The starting design is a 125-residue nanobody, modelled against the addiction module toxin RelE from Alphaproteobacteria. It lays CDR2 along a target strand and brings CDR3 in beside the target's C-terminal helix. The structures and every change in binding here are computed, not measured.

Target sequence: MDKAPVHTVVATLAFQKRAKALGVSEAELNAIYDLYQSNPGFGKVEPRTGGLRKGRVAKAATGKSGGYRVFSFFADAANPVFLLWMIDKTDDDSLTGEQKNAFKAALAKLKKELRK

Starting nanobody: QVQLQESGGGLVQAGGSLRLSCAASGGTSSIKTVGWFRQAPGKEREFVAASYKLLELLYYADSVRGRFTISRDNAKNTVYLEMNSLKPEDTAVYYCAASLSRKFKLGVEEEYNFWGQGTQVTVSS

This is the structural model for those sequences.
């Protein structure tokens, strides 16, 4: 059996709650998971976050403006990609400095677990 | 030793909802992951969902993503599986399992050392 690789995608509770608060549909959520399953390194690394990636994801519904920004961490192919947060571009432009510091701390804990 | 007890199973119509509970006791401070698996008659047991304690990391099988939600109450040492939009294909015995492993192999049955007895979920058309 030689299938296209499907990478493990893991989310934080914060990501899940945020997606619900933003009204992300089941179809949109599945599309996000599918994207990261096939492209775990999606997005660009944000400076001074310890490796947090910001990925730009279009909204599925016609007539909705903007898109989503998905924040993820991907160390290497031996580990899952982690979905940590998301924002709706119409509400927020980027993470605050305080948020970046919080994610840097969370990633430090996660990296410690990964070294095992 | 860690002991796990599932509850909350039952009969429900397609499109309905159920919440399963997994209460843990014994040496629970060492548990890293609590997962849910299920087994339909005549089929192999398959992964459903897992919660890793650190940062409350969540992992779902593709077939349940968006419909099922796993959550924790650490004060009660209990993990919940909220199942919404249930389909007849979700009919199975649901098992709670726990792992002490720090590996992020959350859907790998062999990584789970402690298992509950299971609770039946039946989804009728």
């Amino acid at each position: 059996m030689d299938k296209a690789p499907v990478h493990t995608v893991v989310a934080t509770l914060a990501f899940q709650k945020r997606a619900k608060a933003l009204g992300v549909s089941e179809a949109e959520l599945n599309a996000i998971y599918d994207l990261y399953q096939s492209n775990p390194g999606f997005g660009k690394v944000e400076p001074r976050t310890g490796g947090l990636r910001k990925g730009r994801v279009a909204k599925a519904a016609t007539g909705k403006s903007g898109g989503y920004r998905v924040f993820s961490f991907f160390a290497d192919a031996a580990n899952p990609v982690f979905l940590l947060w998301m924002i709706d571009k119409t509400d927020d432009d980027s993470l605050t400095g305080e948020q970046k510091n919080a994610f840097k701390a969370a990633l430090a804990k996660l990296k410690k677990e990964l070294r095992k | 030793q860690v002991q796990l007890q599932e509850s909350g199973g039952g009969l429900v119509q397609a499109g309905g909802s159920l919440r399963l509970s997994c209460a843990a006791s014994g040496g629970t401070s060492s548990i890293k992951t609590v997962g849910w698996f299920r087994q339909a008659p005549g089929k192999e047991r398959e992964f459903v969902a897992a919660s890793y304690k650190l940062l409350e990391l969540l992992y779902y099988a593709d077939s349940v993503r968006g419909r099922f939600t796993i959550s924790r109450d650490n004060a009660k040492n209990t993990v919940y599986l909220e199942m919404n939009s249930l389909k007849p294909e979700d009919t199975a015995v649901y098992y709670c399992a726990a792992s002490l492993s720090r590996k992020f192999k959350l859907g790998v049955e062999e990584e789970y050392n402690f298992w509950g007895q299971g609770t039946q979920v039946t989804v009728s058309s």

Numbering is sequential along each chain, not by an antibody scheme. Binder Glu56 and Leu58 make main-chain hydrogen bonds to target Leu13 and Ala11. Beside them, binder Leu55, Leu57 and Phe104 cover a largely hydrophobic surface that includes target Val10, Phe82, Leu110 and Leu114. Binder Tyr52 and Arg102 engage target Glu113, and the framework adds polar contacts.

In round 1, our model estimates that L55Q greatly diminishes binding. Binder Leu55 rests against target Ala106 and Leu110, whereas the glutamine variant cannot be placed reliably. An amide is probably a poor partner for this nonpolar stretch of helix.

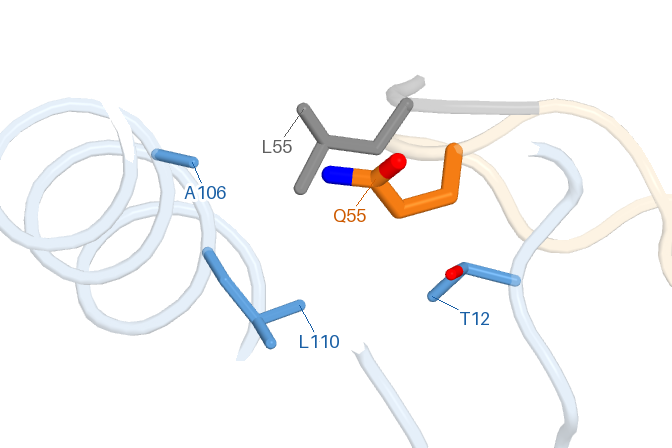
L55Q near target Thr12, Ala106 and Leu110, with the old side chain gray, the new one orange and target residues blue. The close-ups each come from a single predicted structure, whose polar contacts are dashed; the text goes by what most predictions agree on, which may be fewer bonds.

Round 2 combines L55D and L106V, and the predicted effect on binding is strongly detrimental. The original leucines meet target Ala106 and Leu110, and target Val10, respectively; the variant has no dependable placement. Burying a carboxylate at binder position 55 is a plausible cost, though the replacements are not separated.

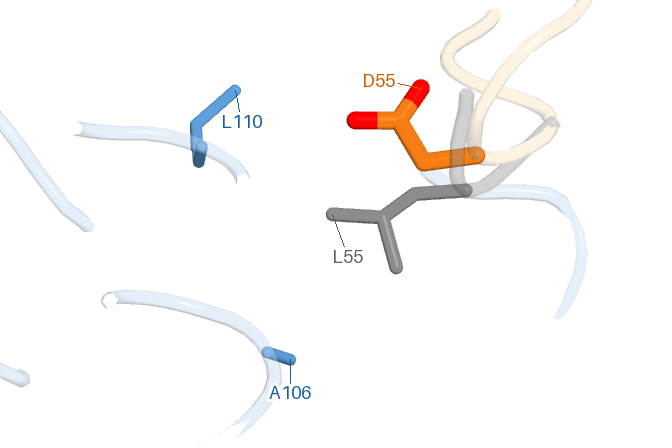
L55D laid onto the earlier design's pose, beside target Ala106 and Leu110.

In round 3, the E56L/L57I variant shows much poorer predicted binding. Binder Glu56 lies against target Leu13, and binder Leu57 fits among target Val10, Thr12 and Phe82. The new arrangement is too uncertain to read. Isoleucine branches closer to the backbone and may spoil that fit, but either replacement could be responsible.

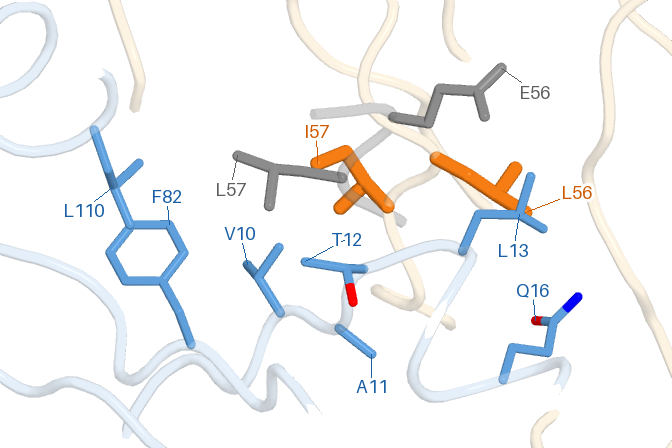
E56L and L57I laid onto the earlier pose, with target Val10, Thr12, Leu13 and Phe82.

For L54E with Y59L in round 4, our model estimates a large boost in binding, and the pair becomes the reference, the design that subsequent replacements build on and are compared with. Binder Leu54 lay against target Lys109 and Glu113; Glu54 now puts a like charge near Glu113. Binder Leu59 keeps the tyrosine's contact with target Thr8 but here misses Val10. Binder Leu55 trades target Ala106 for Glu113, while binder Arg102 loses its salt bridge and binder Leu106 leaves target Val10. These contacts do not explain the gain, and neither replacement can be credited alone.

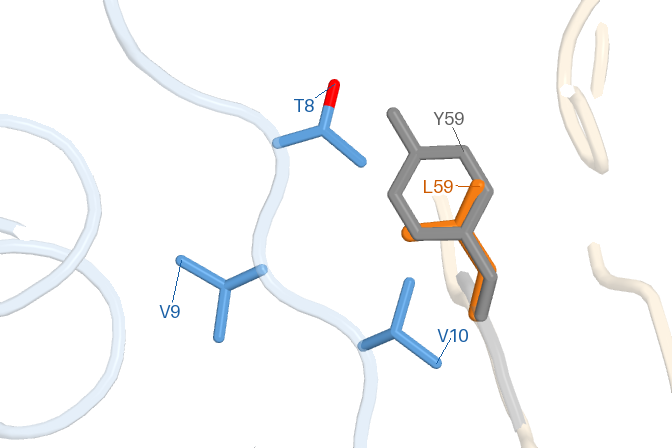
Y59L beside target Thr8, Val9 and Val10.

Round 5 pairs K32R with L55F, and the computed effect is strongly detrimental. Binder Lys32 has no lasting target contact, while binder Leu55 meets target Leu110 and Glu113. The variant finds no convincing orientation, so there are no new contacts to explain the loss.

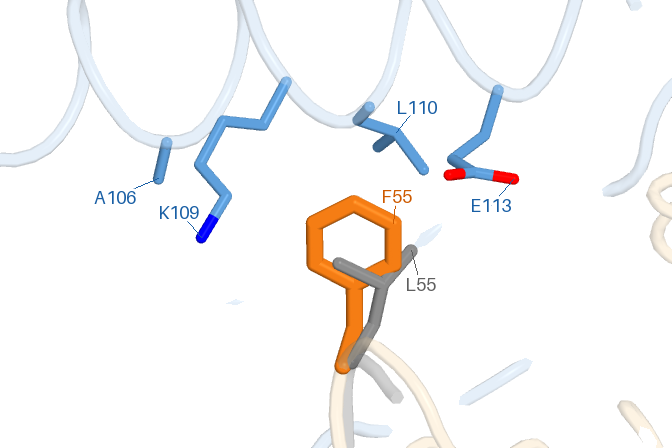
L55F with target Ala106, Lys109, Leu110 and Glu113.

The L55F/L106F variant of round 6 shows much poorer modelled binding. Binder Phe55 adds target Lys109 to the leucine's contacts, and binder Phe106 reaches target Val10. Meanwhile binder Arg102 comes close to the similarly charged target Lys116. That repulsion may contribute, but the contacts give no clear reason for so large a drop.

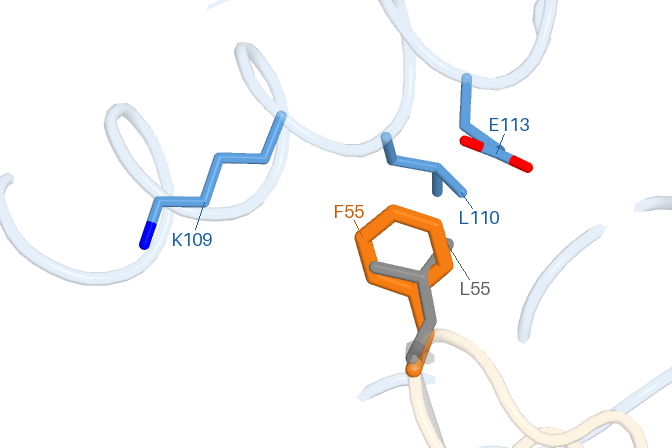
L55F against target Lys109, Leu110 and Glu113.

Round 7 takes K32R alone, and our model estimates essentially no change in binding, so it is not kept. Binder Arg32 just grazes target Glu113, where the lysine had no regular partner. Binder Arg102 again approaches target Lys116, so that approach alone probably does not explain round 6. The result also points to Phe55, alone or in combination, as the trouble in round 5.

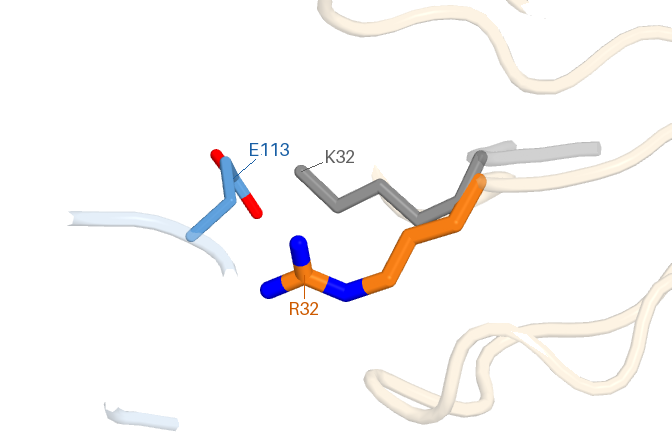
K32R near target Glu113.

In round 8, the predicted effect of Y52R on binding is favorable, and it joins the reference. Binder Tyr52 hydrogen-bonded to target Glu113, yet Arg52 holds no persistent target contact, and binder Leu55 also slips off Glu113. A positive charge might ease the repulsion between binder Glu54 and target Glu113 from a distance, but the contacts themselves do not account for the gain.

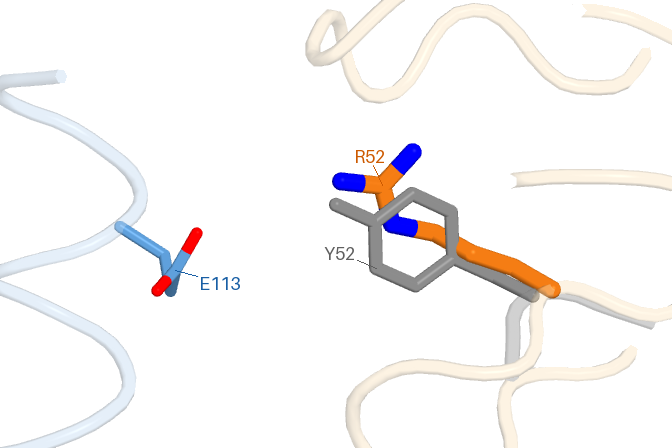
Y52R near target Glu113.

The L57F/F104H variant in round 9 shows far poorer predicted binding. Binder Leu57 sits against target Thr12 and Phe82, and binder Phe104 nestles among target Pro80, Phe82, Leu110, Glu113 and Leu114. No trustworthy complex emerges for the variant. Enlarging one side chain while making the other smaller and more polar probably disrupts their shared packing around target Phe82.

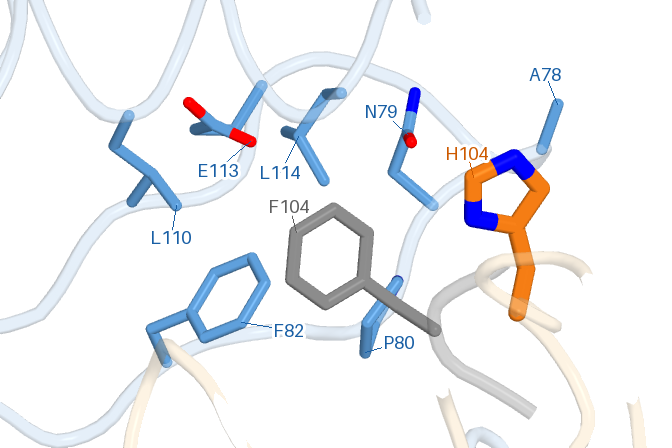
F104H among target Pro80, Phe82, Leu110, Glu113 and Leu114.

In round 10, our model estimates that E109R leaves binding about the same, and the reference stands. Neither side chain at binder position 109 stays in touch with the target, which is presumably why even a charge reversal is tolerated.

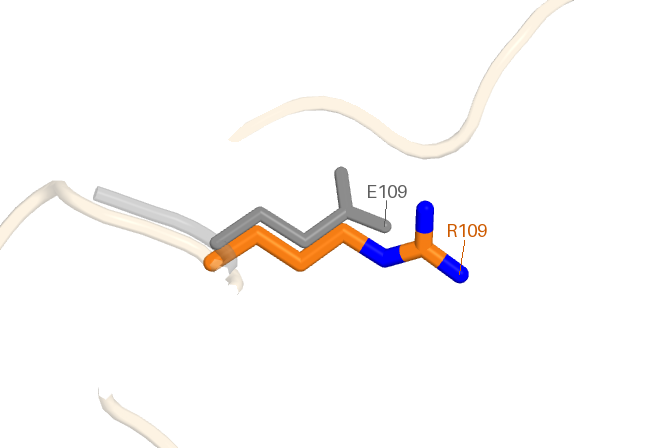
E109R on the binder, with no target residue close enough to draw.

Round 11 brings R102I with K103E, and the computed effect is severely detrimental. In the current reference, binder Arg102 forms a salt bridge with target Glu113, while binder Lys103 has no settled partner. The variant's position is uncertain. Removing that bridge and adding an acid next door could make the loop less compatible with Glu113, though each replacement's share is unknown.

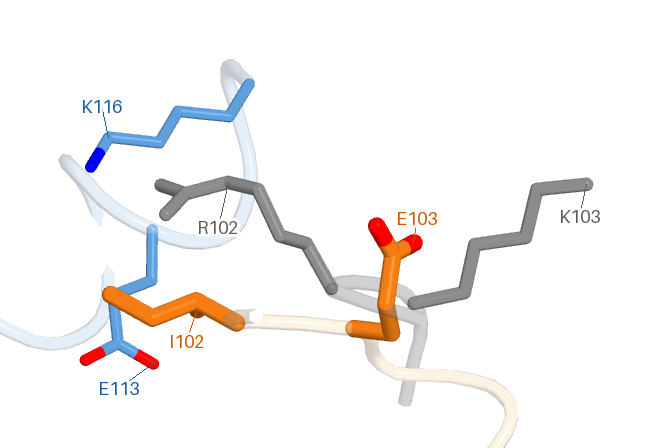
R102I and K103E near target Glu113 and Lys116.

In round 12, the E56D variant shows essentially unchanged predicted binding and is not carried forward. Binder Asp56 gives up the glutamate's packing against target Leu13 but keeps the main-chain hydrogen bond to it. This suggests that the backbone matters more here than side-chain length.

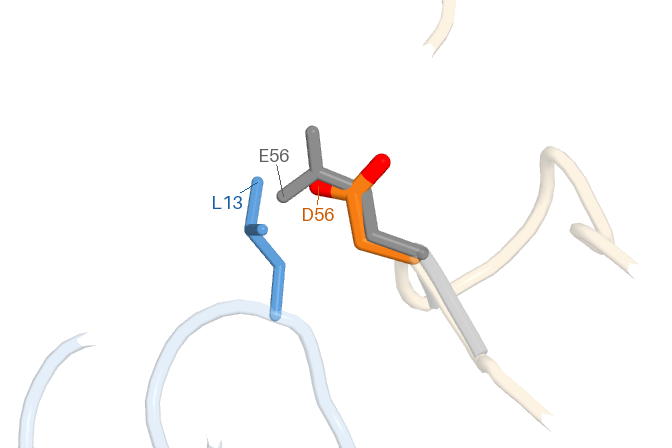
E56D beside target Leu13.

For L57G with L59Y in round 13, our model estimates sharply diminished binding. Binder Leu57 covers target Thr12 and Phe82, and binder Leu59 now touches target Thr8 and Val10; the variant cannot be seated with any certainty. Glycine removes a hydrophobic side chain and may loosen the backbone pairing. Restoring Tyr59 also undoes part of round 4, so both could contribute.

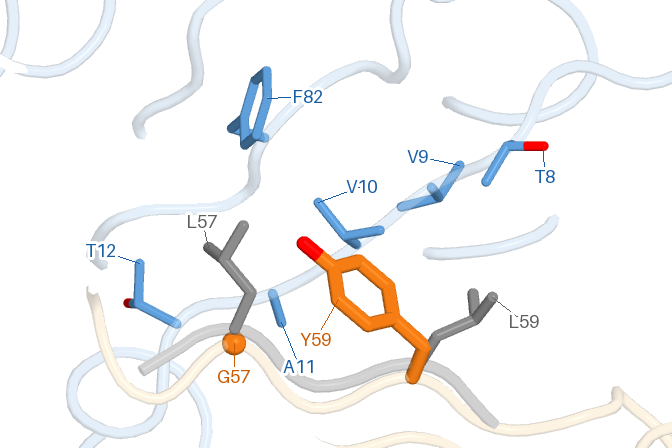
L57G and L59Y laid onto the earlier pose, with target Thr8, Val10, Thr12 and Phe82.

Round 14 combines L55F and V108R, and the predicted effect is favorable, so both enter the reference. Binder Leu55 touched only target Leu110, whereas Phe55 spans Lys109, Leu110 and Glu113. Binder position 108 keeps no regular target contact before or after. The ring has the same partners as in round 6, so coverage alone cannot explain the opposite outcome. Context probably matters: this binder carries Arg52 and Arg108, and lacks the replacements that accompanied Phe55 earlier.

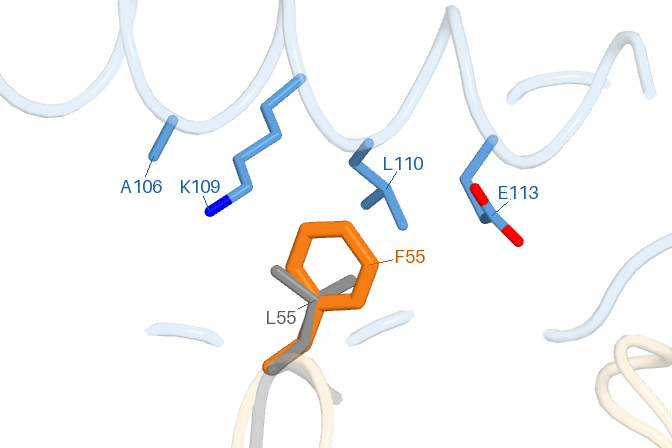
L55F alongside target Ala106, Lys109, Leu110 and Glu113.

In round 15, the F104Y variant shows much poorer computed binding. Binder Tyr104 still meets target Pro80, Phe82 and Leu114, but loses Leu110 and Glu113. Only a hydroxyl has been added, so the site probably lacks either room or a polar partner for it.

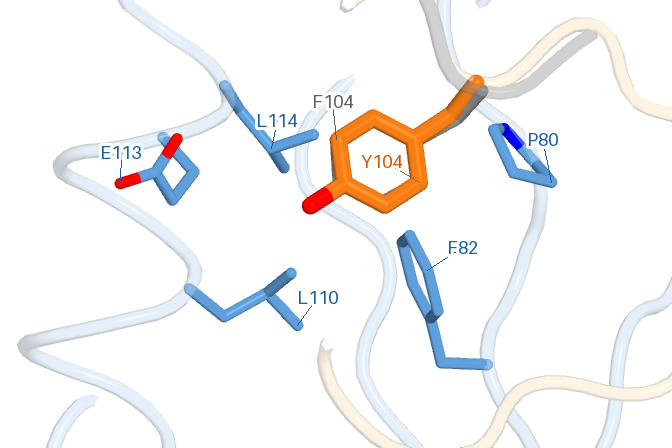
F104Y among target Pro80, Phe82, Leu110, Glu113 and Leu114.

In round 16, our model estimates that the reversion F55L diminishes binding, and Phe55 stays. Binder Leu55 holds target Lys109 and Leu110 but no longer reaches Glu113. Because binder Arg108 remains, this isolates a benefit of phenylalanine in this background, plausibly from its broader face against the helix.

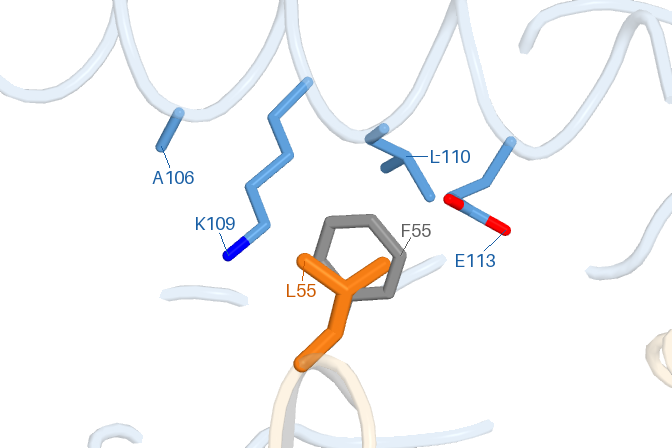
F55L beside target Ala106, Lys109, Leu110 and Glu113.

Round 17 pairs L58G with F104K, and the modelled effect is strongly detrimental. Binder Leu58 pairs its backbone with target Ala11 and leans on target Leu13 and Gln16, while binder Phe104 fills the site by target Phe82. The variant yields no reliable binding geometry. A more flexible CDR2 and a charge in a hydrophobic site could each be costly.

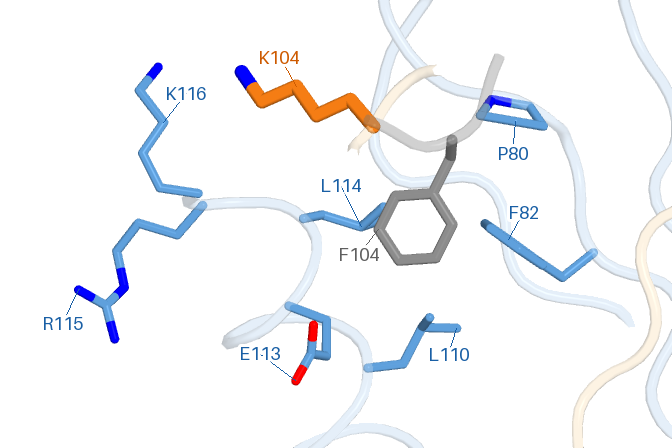
F104K with target Pro80, Phe82, Leu110, Glu113 and Leu114.

The best design overall is the one from round 14, carrying Y52R, L54E, L55F, Y59L and V108R. It is predicted to bind far better than the start, and its interface is modelled with confidence.

Final nanobody: QVQLQESGGGLVQAGGSLRLSCAASGGTSSIKTVGWFRQAPGKEREFVAASRKEFELLLYADSVRGRFTISRDNAKNTVYLEMNSLKPEDTAVYYCAASLSRKFKLGREEEYNFWGQGTQVTVSS

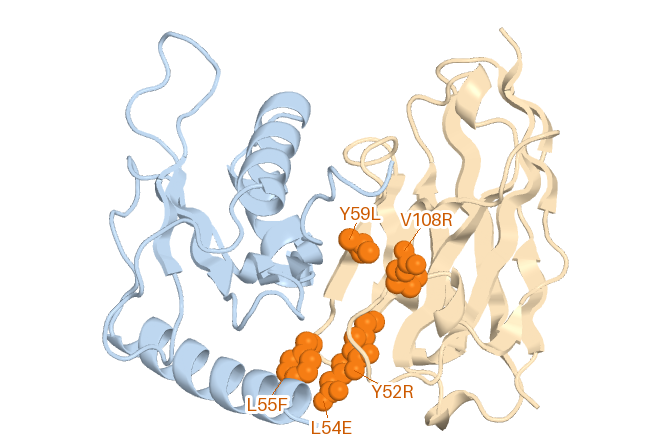
The whole final complex, with the target pale blue, the binder pale orange and side chains that differ from the start as orange spheres.

Against this target, the predictions favor a binder whose CDR2 backbone, at positions 56 and 58, pairs with target Leu13 and Ala11. Either glutamate or aspartate serves at 56. They favor keeping binder Leu57 and Leu58, although these were only changed alongside other residues, and more directly they favor Phe104 in the site formed by target Pro80, Phe82, Leu110 and Leu114. Binder position 55 does best with a hydrophobic side chain over target Leu110, with phenylalanine ahead of leucine only in the background containing Arg52 and Arg108.

Around that core, the predictions favor binder Arg52, the Glu54/Leu59 pair, and a basic Arg102/Lys103 segment near target Glu113. Framework Tyr60, Asp62 and Arg65 hydrogen-bond to target Gln16, Gln37 and Asn30, respectively, but were never varied. Binder positions 32 and 109 accept arginine with little predicted effect. The changes to avoid are polar or charged groups at binder positions 55 and 104, even a tyrosine hydroxyl at 104, and, on the evidence of paired replacements, glycine at 57 or 58, a reshaped side chain at 57, and loss of the positive charge at 102 and 103.